# Substitutions in an antibody Fv against mitochondrial escape protein 2

The target is the RRM domain of mitochondrial escape protein 2 from Chaetomium globosum.

Target sequence: SRLKIEFVPAKNSEPPTELSQESLYSLFRRYGKISDITSQAPDSKVLPKFAYVDFVLVRDAILARNCIHGFVLQEEGSKSLTRLRLSYEQR

Starting Fv, with heavy (HC) and light (LC) chains each numbered sequentially: VH: QVQLVQSGAEVKKPGASVKVSCKAFGYTFTDYAFHWVRQAPGQGLEWVGWIRFEYGFTNYAQKFQGRVTMTRDTSISTAYMELSRLRSDDTAVYYCARLSPSRVEDVIWGQGTMVTVSS VL: DIQMTQSPSSVSASVGDRVTIACRASESTLGVKNWYQQRPGKAPQLLIYALSELQSGVPSRFSGSGSGTDFTLTINSLQPEDFATYYCQQLLLWLMTFGGGTKLEIK

The two are predicted to dock like this:
């Protein structure tokens, strides 16, 4: 029950930054028990930037995607917006 | 131009239920969330919950969990909020609002529905 | 829970004055920061979104800014039509959180 979270530029964007593992946990823990969070290597050149959030239950991953996909974030004090693009990924 | 028109005012007794409708005119089939926000007389704005219109998924504020049900009918572009076991402190104007997932400035509010709960 | 503390709760000012309304979130968040205007008997209307962006049709005398957990709404030259209640708001994971409101009265 792995979600891939891509960090896509939205309006007035500088390049989006991926979220820390702490931020990802804080955002996703309300949807169910998380078994793992995996971040890209710091020096990765892969774009768009992404992370994985693994839920214990498939139904919780489904709920999280349905509630969060397309959601826009704003870093504190920034005018830049980052859109979250969620997809399911088999492990 | 998109407009949200809500159902008329309601007077209810404690213990009853109320169902408020919010009809979208000019609605497209783009993925939107319909939020419900209430305002007691002389008070601030309080979020009740949302429904993701195309898919029917819902999320409710903890305060209302177990008492509120949000539904929609895609064939008539209408969102609904039903609140059960009403009490006097549920007296408020109930607003619906349509929000885009990707365009934060794309927000439209209904005119509000006064729900009065009195014995 | 994220709490939004808004100050002042009311302000009385003259036409032409500069008015600043403050909002403080209880913790740093990734929510989109917005300001709403609500005129008596009317639905709230989006005034400023994403901290500092003016909604279409909003006069340039309105501006928004922020740093850390604090963000502000400023009206540079108060007009009689600005009599309203103002709410700060954030959207985090589709959750709306509103400040307590600031009632602006024109002397």

All structures and binding effects described here are computed, not measured.

## LC Lys33Tyr

With the starting Fv as the baseline, what does tyrosine do at this CDR-L1 position?

Result: Computed binding goes down. LC Lys33 forms a salt bridge with target Glu76, and its backbone hydrogen-bonds to target Gln74. Tyrosine loses both and only grazes Gln74. The missing positive charge probably contributes, and lysine stays.

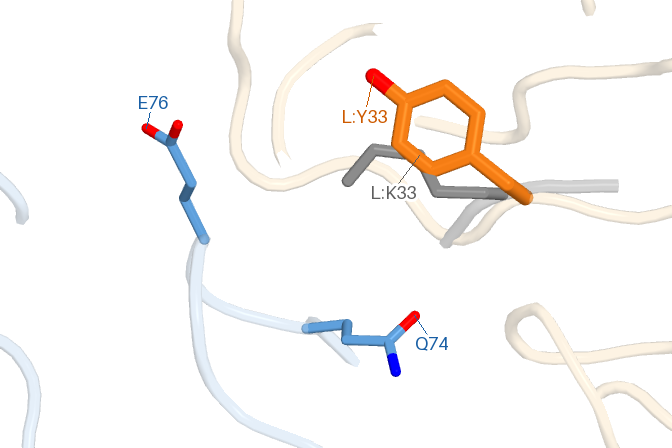
LC Lys33Tyr, with the old side chain in gray, the new one in orange, and target Gln74 and Glu76 in blue. The close-ups each come from a single predicted structure, whose polar contacts are dashed; some don't hold up in repeat predictions, and the text doesn't count them.

## LC Leu51Lys

How does a positive charge fare here in CDR-L2?

Result: The modelled interface holds steady, so the baseline stands. Leucine brushes target Gln74, Gly77 and Ser78, while lysine rests against Gln74. LC Lys33 loses its backbone hydrogen bond to that same residue, possibly offsetting the new contact.

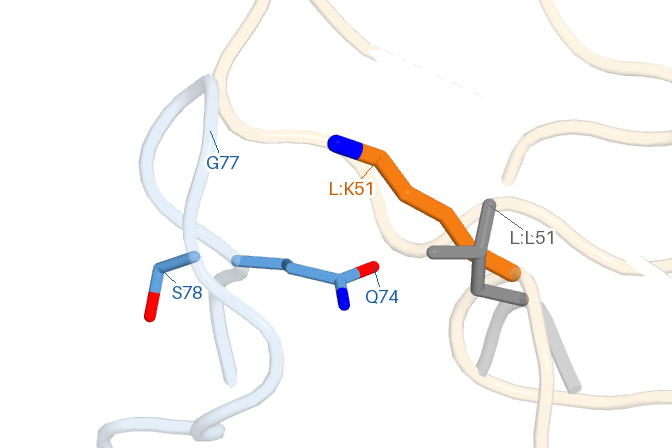
LC Leu51Lys beside target Gln74, Gly77 and Ser78.

## LC Leu30Met + LC Ser52Glu

What follows from changing CDR-L1 and CDR-L2 together?

Result: Computed binding is about the same, and neither substitution is kept. Methionine retains packing against target Leu19 and Leu73 and the backbone hydrogen bond with Gln74, but gives up Leu27 and Glu75. Glutamate settles against target Lys79, which serine scarcely reaches.

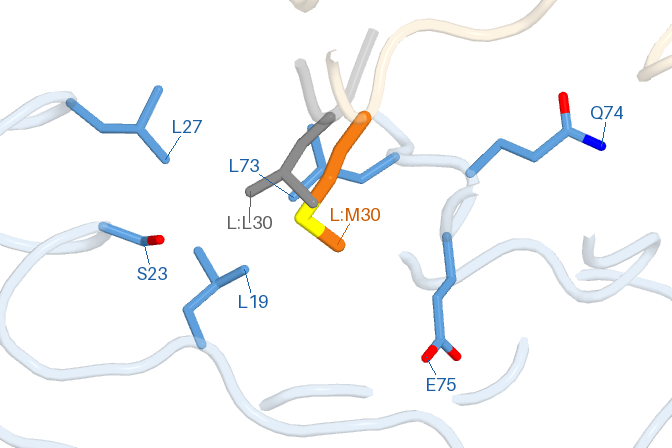
LC Leu30Met among target Leu19, Ser23, Leu27, Leu73, Gln74 and Glu75.

## LC Thr29Lys

Does swapping this CDR-L1 threonine for lysine matter?

Result: Computed binding stays level, so threonine remains. Both residues hydrogen-bond to target Glu76 through their own backbone. Lysine adds packing there but no salt bridge, while LC Ser28 loses its hydrogen bond to the same glutamate.

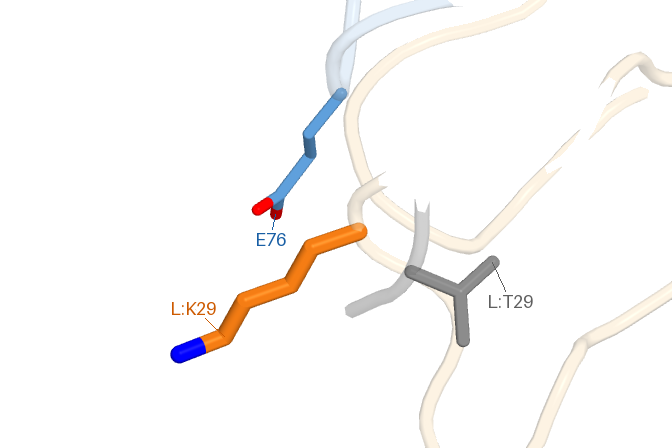
LC Thr29Lys next to target Glu76.

## LC Tyr49Met

What happens when methionine replaces this framework tyrosine?

Result: The modelled interface neither improves nor deteriorates, and the baseline stays. Tyrosine's hydrogen bond to target Lys11 disappears, and methionine only skims target Leu81. Among other shifts, LC Leu51 gains contact with target Gln74 and HC Trp50 leaves target Cys67. The hydrogen bond appears dispensable.

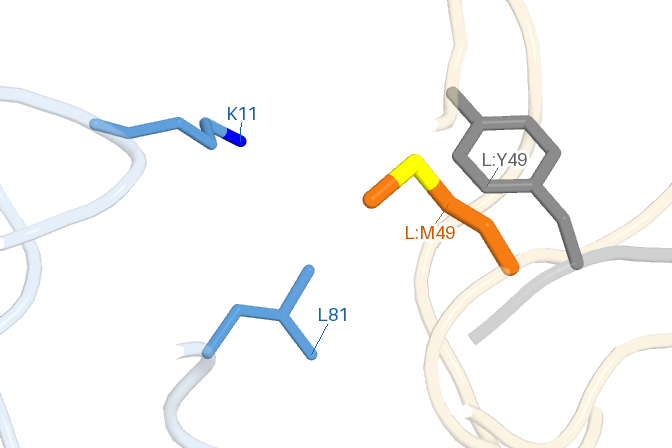
LC Tyr49Met with target Lys11 and Leu81.

## LC Ser52Thr

What does an extra methyl group do in CDR-L2?

Result: It leaves computed binding essentially unchanged. Serine and threonine both make only glancing contact with target Lys79, as suits a peripheral position. Serine is retained.

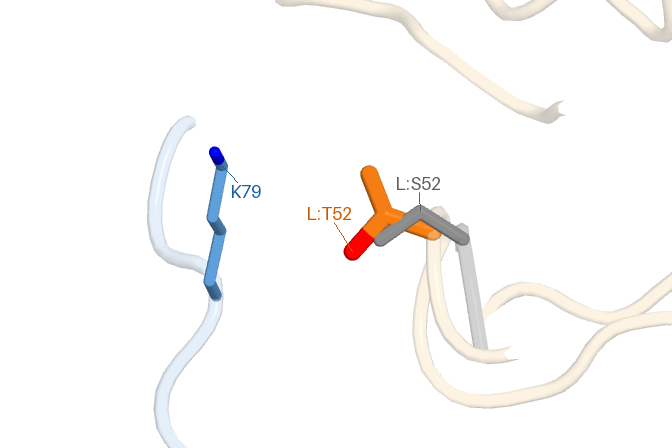
LC Ser52Thr near target Lys79.

## HC Arg52Lys

How does one basic residue compare with another in CDR-H2?

Result: Computed binding goes down sharply, and arginine stays. HC Arg52 hydrogen-bonds to the backbone of target Asn66 and His69. The variant cannot be placed reliably on the target, so its contacts are unknown. Plausibly, lysine's single amine cannot bridge backbone carbonyls as the broad guanidinium group does.

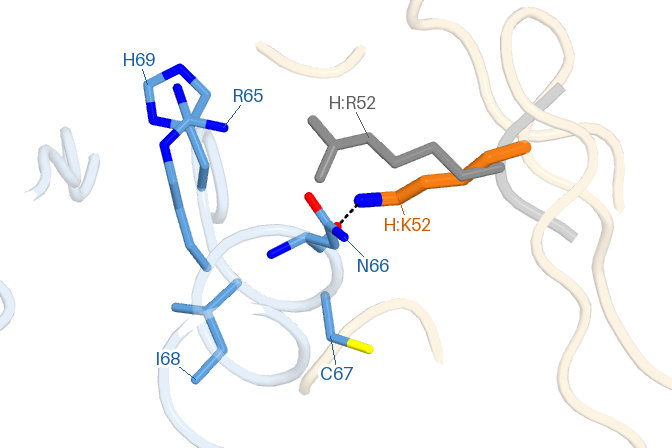
HC Arg52Lys with the target stretch from Arg65 to His69.

## LC Leu30Tyr + LC Val32His

What is the effect of two aromatic rings in CDR-L1?

Result: The modelled interface deteriorates, and the pair is dropped. In the baseline, LC Leu30 lies against target Leu19, Leu27, Leu73 and Glu75, and LC Val32 against target Val72 and Leu81. The variant's binding geometry is uncertain. The larger, more polar rings may fit this mostly aliphatic surface poorly, but neither can be blamed individually.

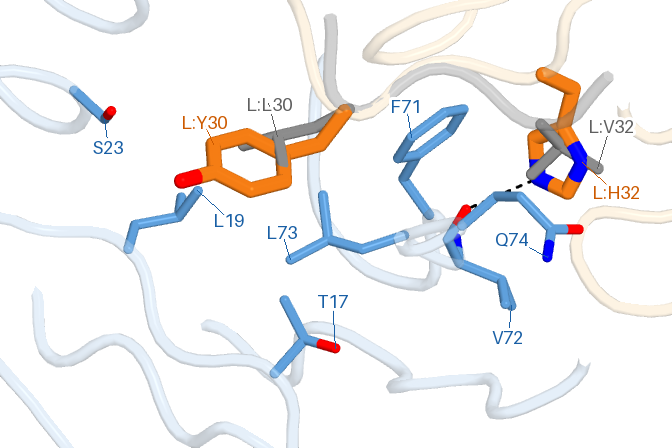
LC Leu30Tyr + LC Val32His with target Thr17, Leu19, Ser23 and Phe71 through Gln74.

## LC Leu92Tyr

How does tyrosine fare in place of this CDR-L3 leucine?

Result: Computed binding goes up, and the variant becomes the baseline. Leucine hardly reaches target Leu27 and Leu73, whereas tyrosine packs against Leu73, suggesting that its greater length helps. Elsewhere, HC Phe57 gains contact with target Leu63 and HC Trp50 loses target Cys67.

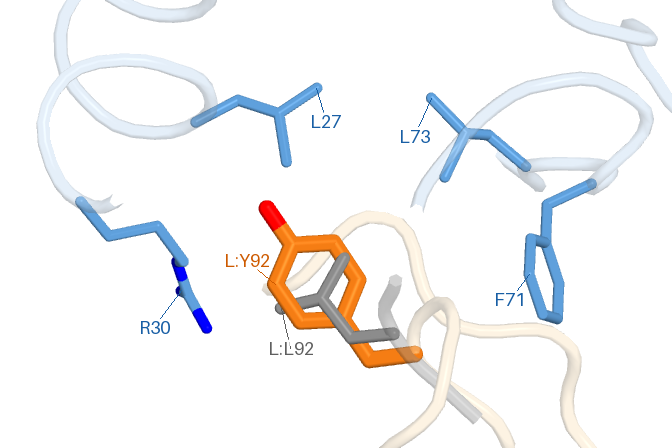
LC Leu92Tyr amid target Leu27, Arg30, Phe71 and Leu73.

## HC Tyr55Lys + LC Glu53Gln

What if CDR-H2 gains a positive charge while CDR-L2 loses a negative one?

Result: The modelled interface deteriorates markedly, so neither is kept. Tyrosine's packing against target Asn66 fades to a faint contact with lysine. Glutamine gives up glutamate's contact with target Lys11 and merely brushes Lys79, while LC Tyr49 loses its hydrogen bond to target Lys11. New packing elsewhere against target Cys67 and Ile68 evidently does not compensate. Either substitution could be responsible.

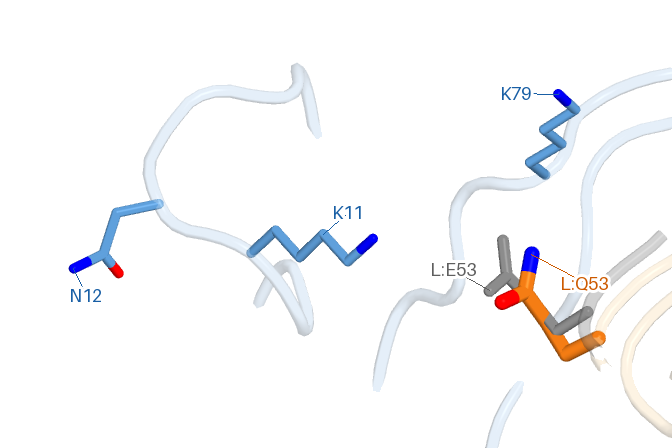
LC Glu53Gln near target Lys11, Asn12 and Lys79.

## LC Tyr92Phe

What happens when this CDR-L3 ring has no hydroxyl?

Result: Computed binding goes down, and tyrosine stays. The ring trades target Leu73 for Phe71. Among wider shifts, HC Phe57 loses target Leu63 and LC Leu51 loses target Gly77. The hydroxyl may help position the ring, although no hydrogen bond to the target accounts for this.

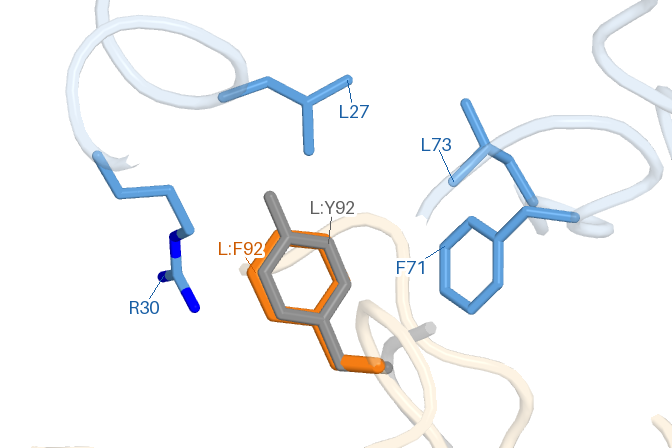
LC Tyr92Phe with target Leu27, Arg30, Phe71 and Leu73.

## HC Phe57Val

How does a smaller hydrophobic residue perform in CDR-H2?

Result: The modelled interface improves, and valine joins the baseline. It keeps phenylalanine's contacts with target Leu63 and Asn66 and adds Cys67, which HC Trp50 also regains. A compact, branched side chain may sit more snugly against this target helix.

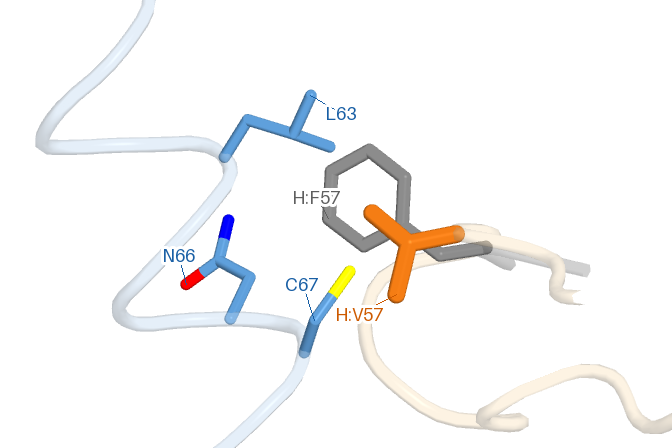
HC Phe57Val beside target Leu63, Asn66 and Cys67.

## HC Thr58Lys + LC Glu53Trp

What do lysine in CDR-H2 and tryptophan in CDR-L2 do together?

Result: Computed binding goes up, and both are carried forward. HC position 58 has no persistent target contact before or after. LC Glu53 only grazes target Lys11 and Lys79 in the preceding baseline, whereas tryptophan packs against both and hydrogen-bonds to the Lys79 backbone. Aromatic rings suit long lysine side chains, but this variant cannot assign credit to either substitution.

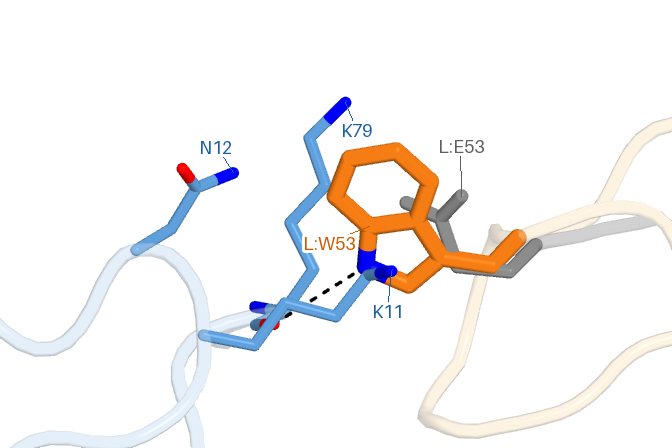
LC Glu53Trp with target Lys11, Asn12 and Lys79.

## LC Trp53Met

How does flexible methionine compare with this CDR-L2 tryptophan?

Result: Computed binding holds level, and tryptophan remains. The contacts with target Lys11 and Lys79 vanish, and methionine forms no lasting replacements. Tryptophan's contacts therefore seem to contribute little.

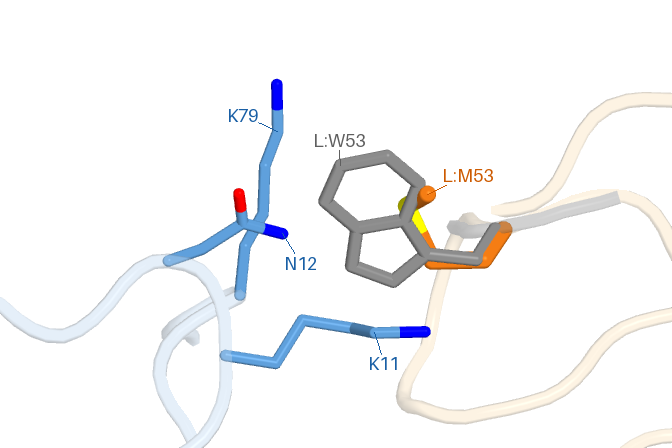
LC Trp53Met near target Lys11, Asn12 and Lys79.

## HC Arg52Leu

What does a nonpolar side chain do at this CDR-H2 position?

Result: The modelled interface deteriorates severely, so arginine stays. In this baseline it hydrogen-bonds to the backbone of target Asn66, Cys67 and His69. Leucine's side chain cannot donate such bonds and makes no stable contact. HC Tyr55 also loses target Arg65 and Asn66, and HC Val57 loses the latter. Although contacts appear elsewhere, these losses suggest that arginine anchors its loop.

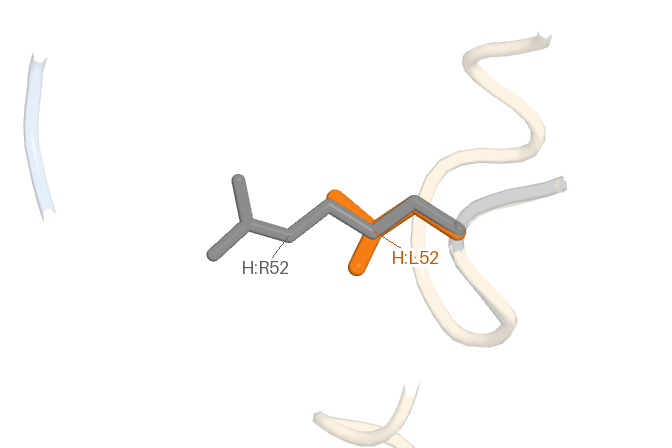
HC Arg52Leu, with the old binder overlaid on the new pose and no target residue close enough to draw.

## LC Trp53Asn

What about a small polar residue here in CDR-L2?

Result: There is no appreciable change in computed binding, and the baseline stands. Asparagine, like methionine, loses target Lys11 and Lys79. The earlier paired gain may thus come from removing LC Glu53 or adding HC Lys58, which the contacts cannot resolve.

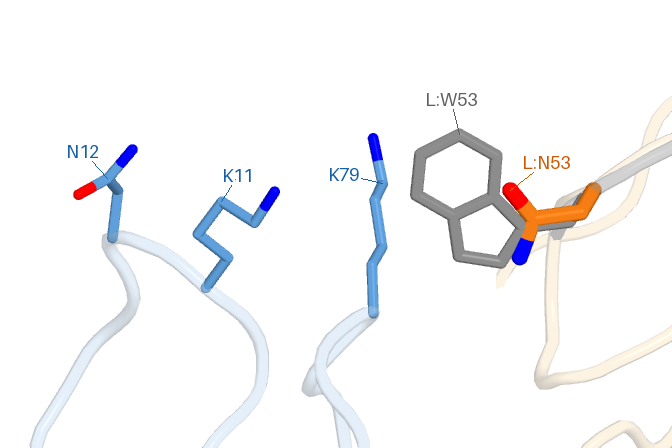
LC Trp53Asn with target Lys11, Asn12 and Lys79.

## HC Tyr55Pro

How does CDR-H2 respond to proline?

Result: Computed binding goes down, and tyrosine is retained. Proline still rests against target Asn66 but lacks the hydrogen bond to target Arg65. That loss, or proline's constraint on the loop backbone, may explain the decline.

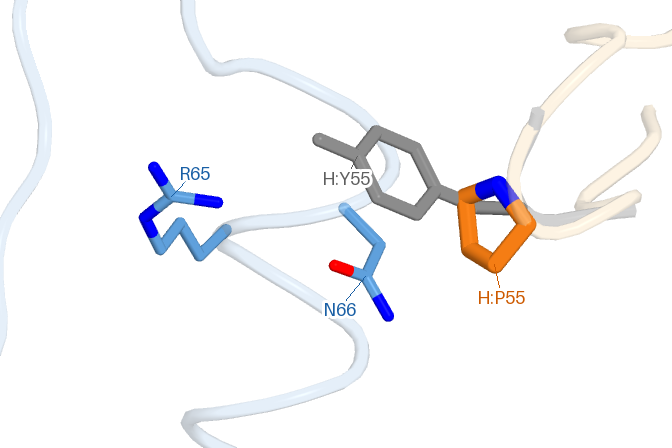
HC Tyr55Pro beside target Arg65 and Asn66.

## HC Val57Gln + LC Gly31Pro

What comes of pairing glutamine in CDR-H2 with proline in CDR-L1?

Result: The modelled interface deteriorates, and both are set aside. Glutamine keeps target Leu63 and Cys67 but loses Asn66. Proline, like glycine, only skims target Gln74, while neighbouring LC Leu30 loses target Thr17. Some packing is gained elsewhere. Glutamine's polarity or proline's rigidity could be the cause.

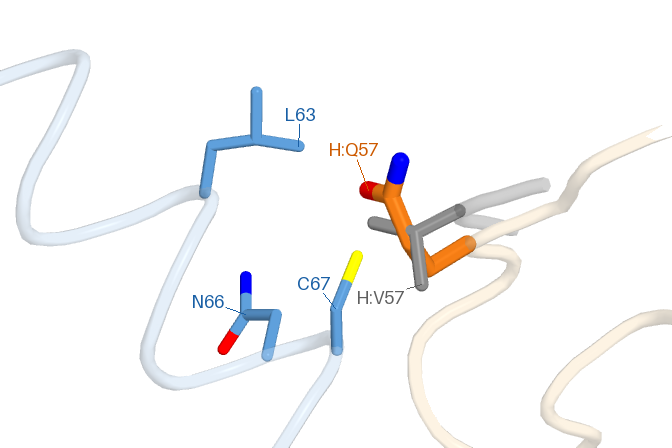
HC Val57Gln with target Leu63, Asn66 and Cys67.

## HC Phe57Val + HC Thr58Lys + LC Glu53Trp + LC Leu92Tyr

The best variant overall carries these four substitutions. Its computed binding is far above that of the starting Fv, and its interface is predicted with confidence.

Final sequence: VH: QVQLVQSGAEVKKPGASVKVSCKAFGYTFTDYAFHWVRQAPGQGLEWVGWIRFEYGVKNYAQKFQGRVTMTRDTSISTAYMELSRLRSDDTAVYYCARLSPSRVEDVIWGQGTMVTVSS VL: DIQMTQSPSSVSASVGDRVTIACRASESTLGVKNWYQQRPGKAPQLLIYALSWLQSGVPSRFSGSGSGTDFTLTINSLQPEDFATYYCQQLYLWLMTFGGGTKLEIK

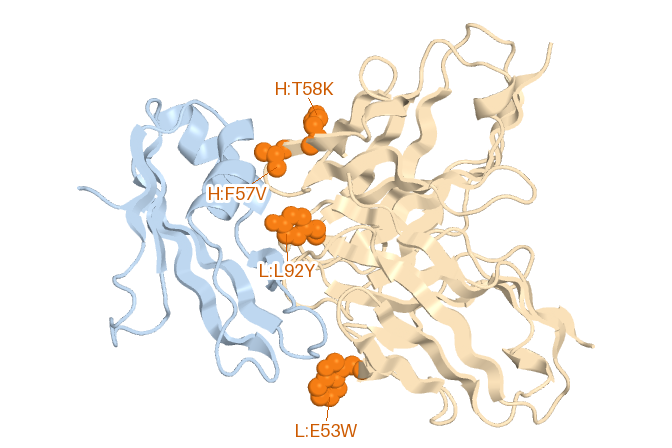
The whole final complex, with the target in pale blue, the binder in pale orange and the side chains that differ from the start as orange spheres.

## What this target wants from a binder

The predictions most strongly favor arginine at HC 52, bonding to the target backbone at Asn66, Cys67 and His69. Nearby, they prefer tyrosine at HC 55 and compact, hydrophobic valine at HC 57.

On the light chain, they favor tyrosine at LC 92 and lysine at LC 33, although the latter's salt bridge is absent from the final model. Aliphatic LC Leu30 and Val32 cover target Val72, Leu73 and Leu81. LC Leu93 and Trp94 also meet the target, but no variant tests them. LC positions 29, 49, 51 and 52 tolerate the substitutions tried, and tryptophan, methionine and asparagine serve similarly at LC 53.

The predictions argue against replacing HC Arg52, even with lysine, removing the hydroxyl of LC Tyr92, or placing proline at HC 55 or tyrosine at LC 33. They also disfavor combining bulky polar rings at LC 30 and 32.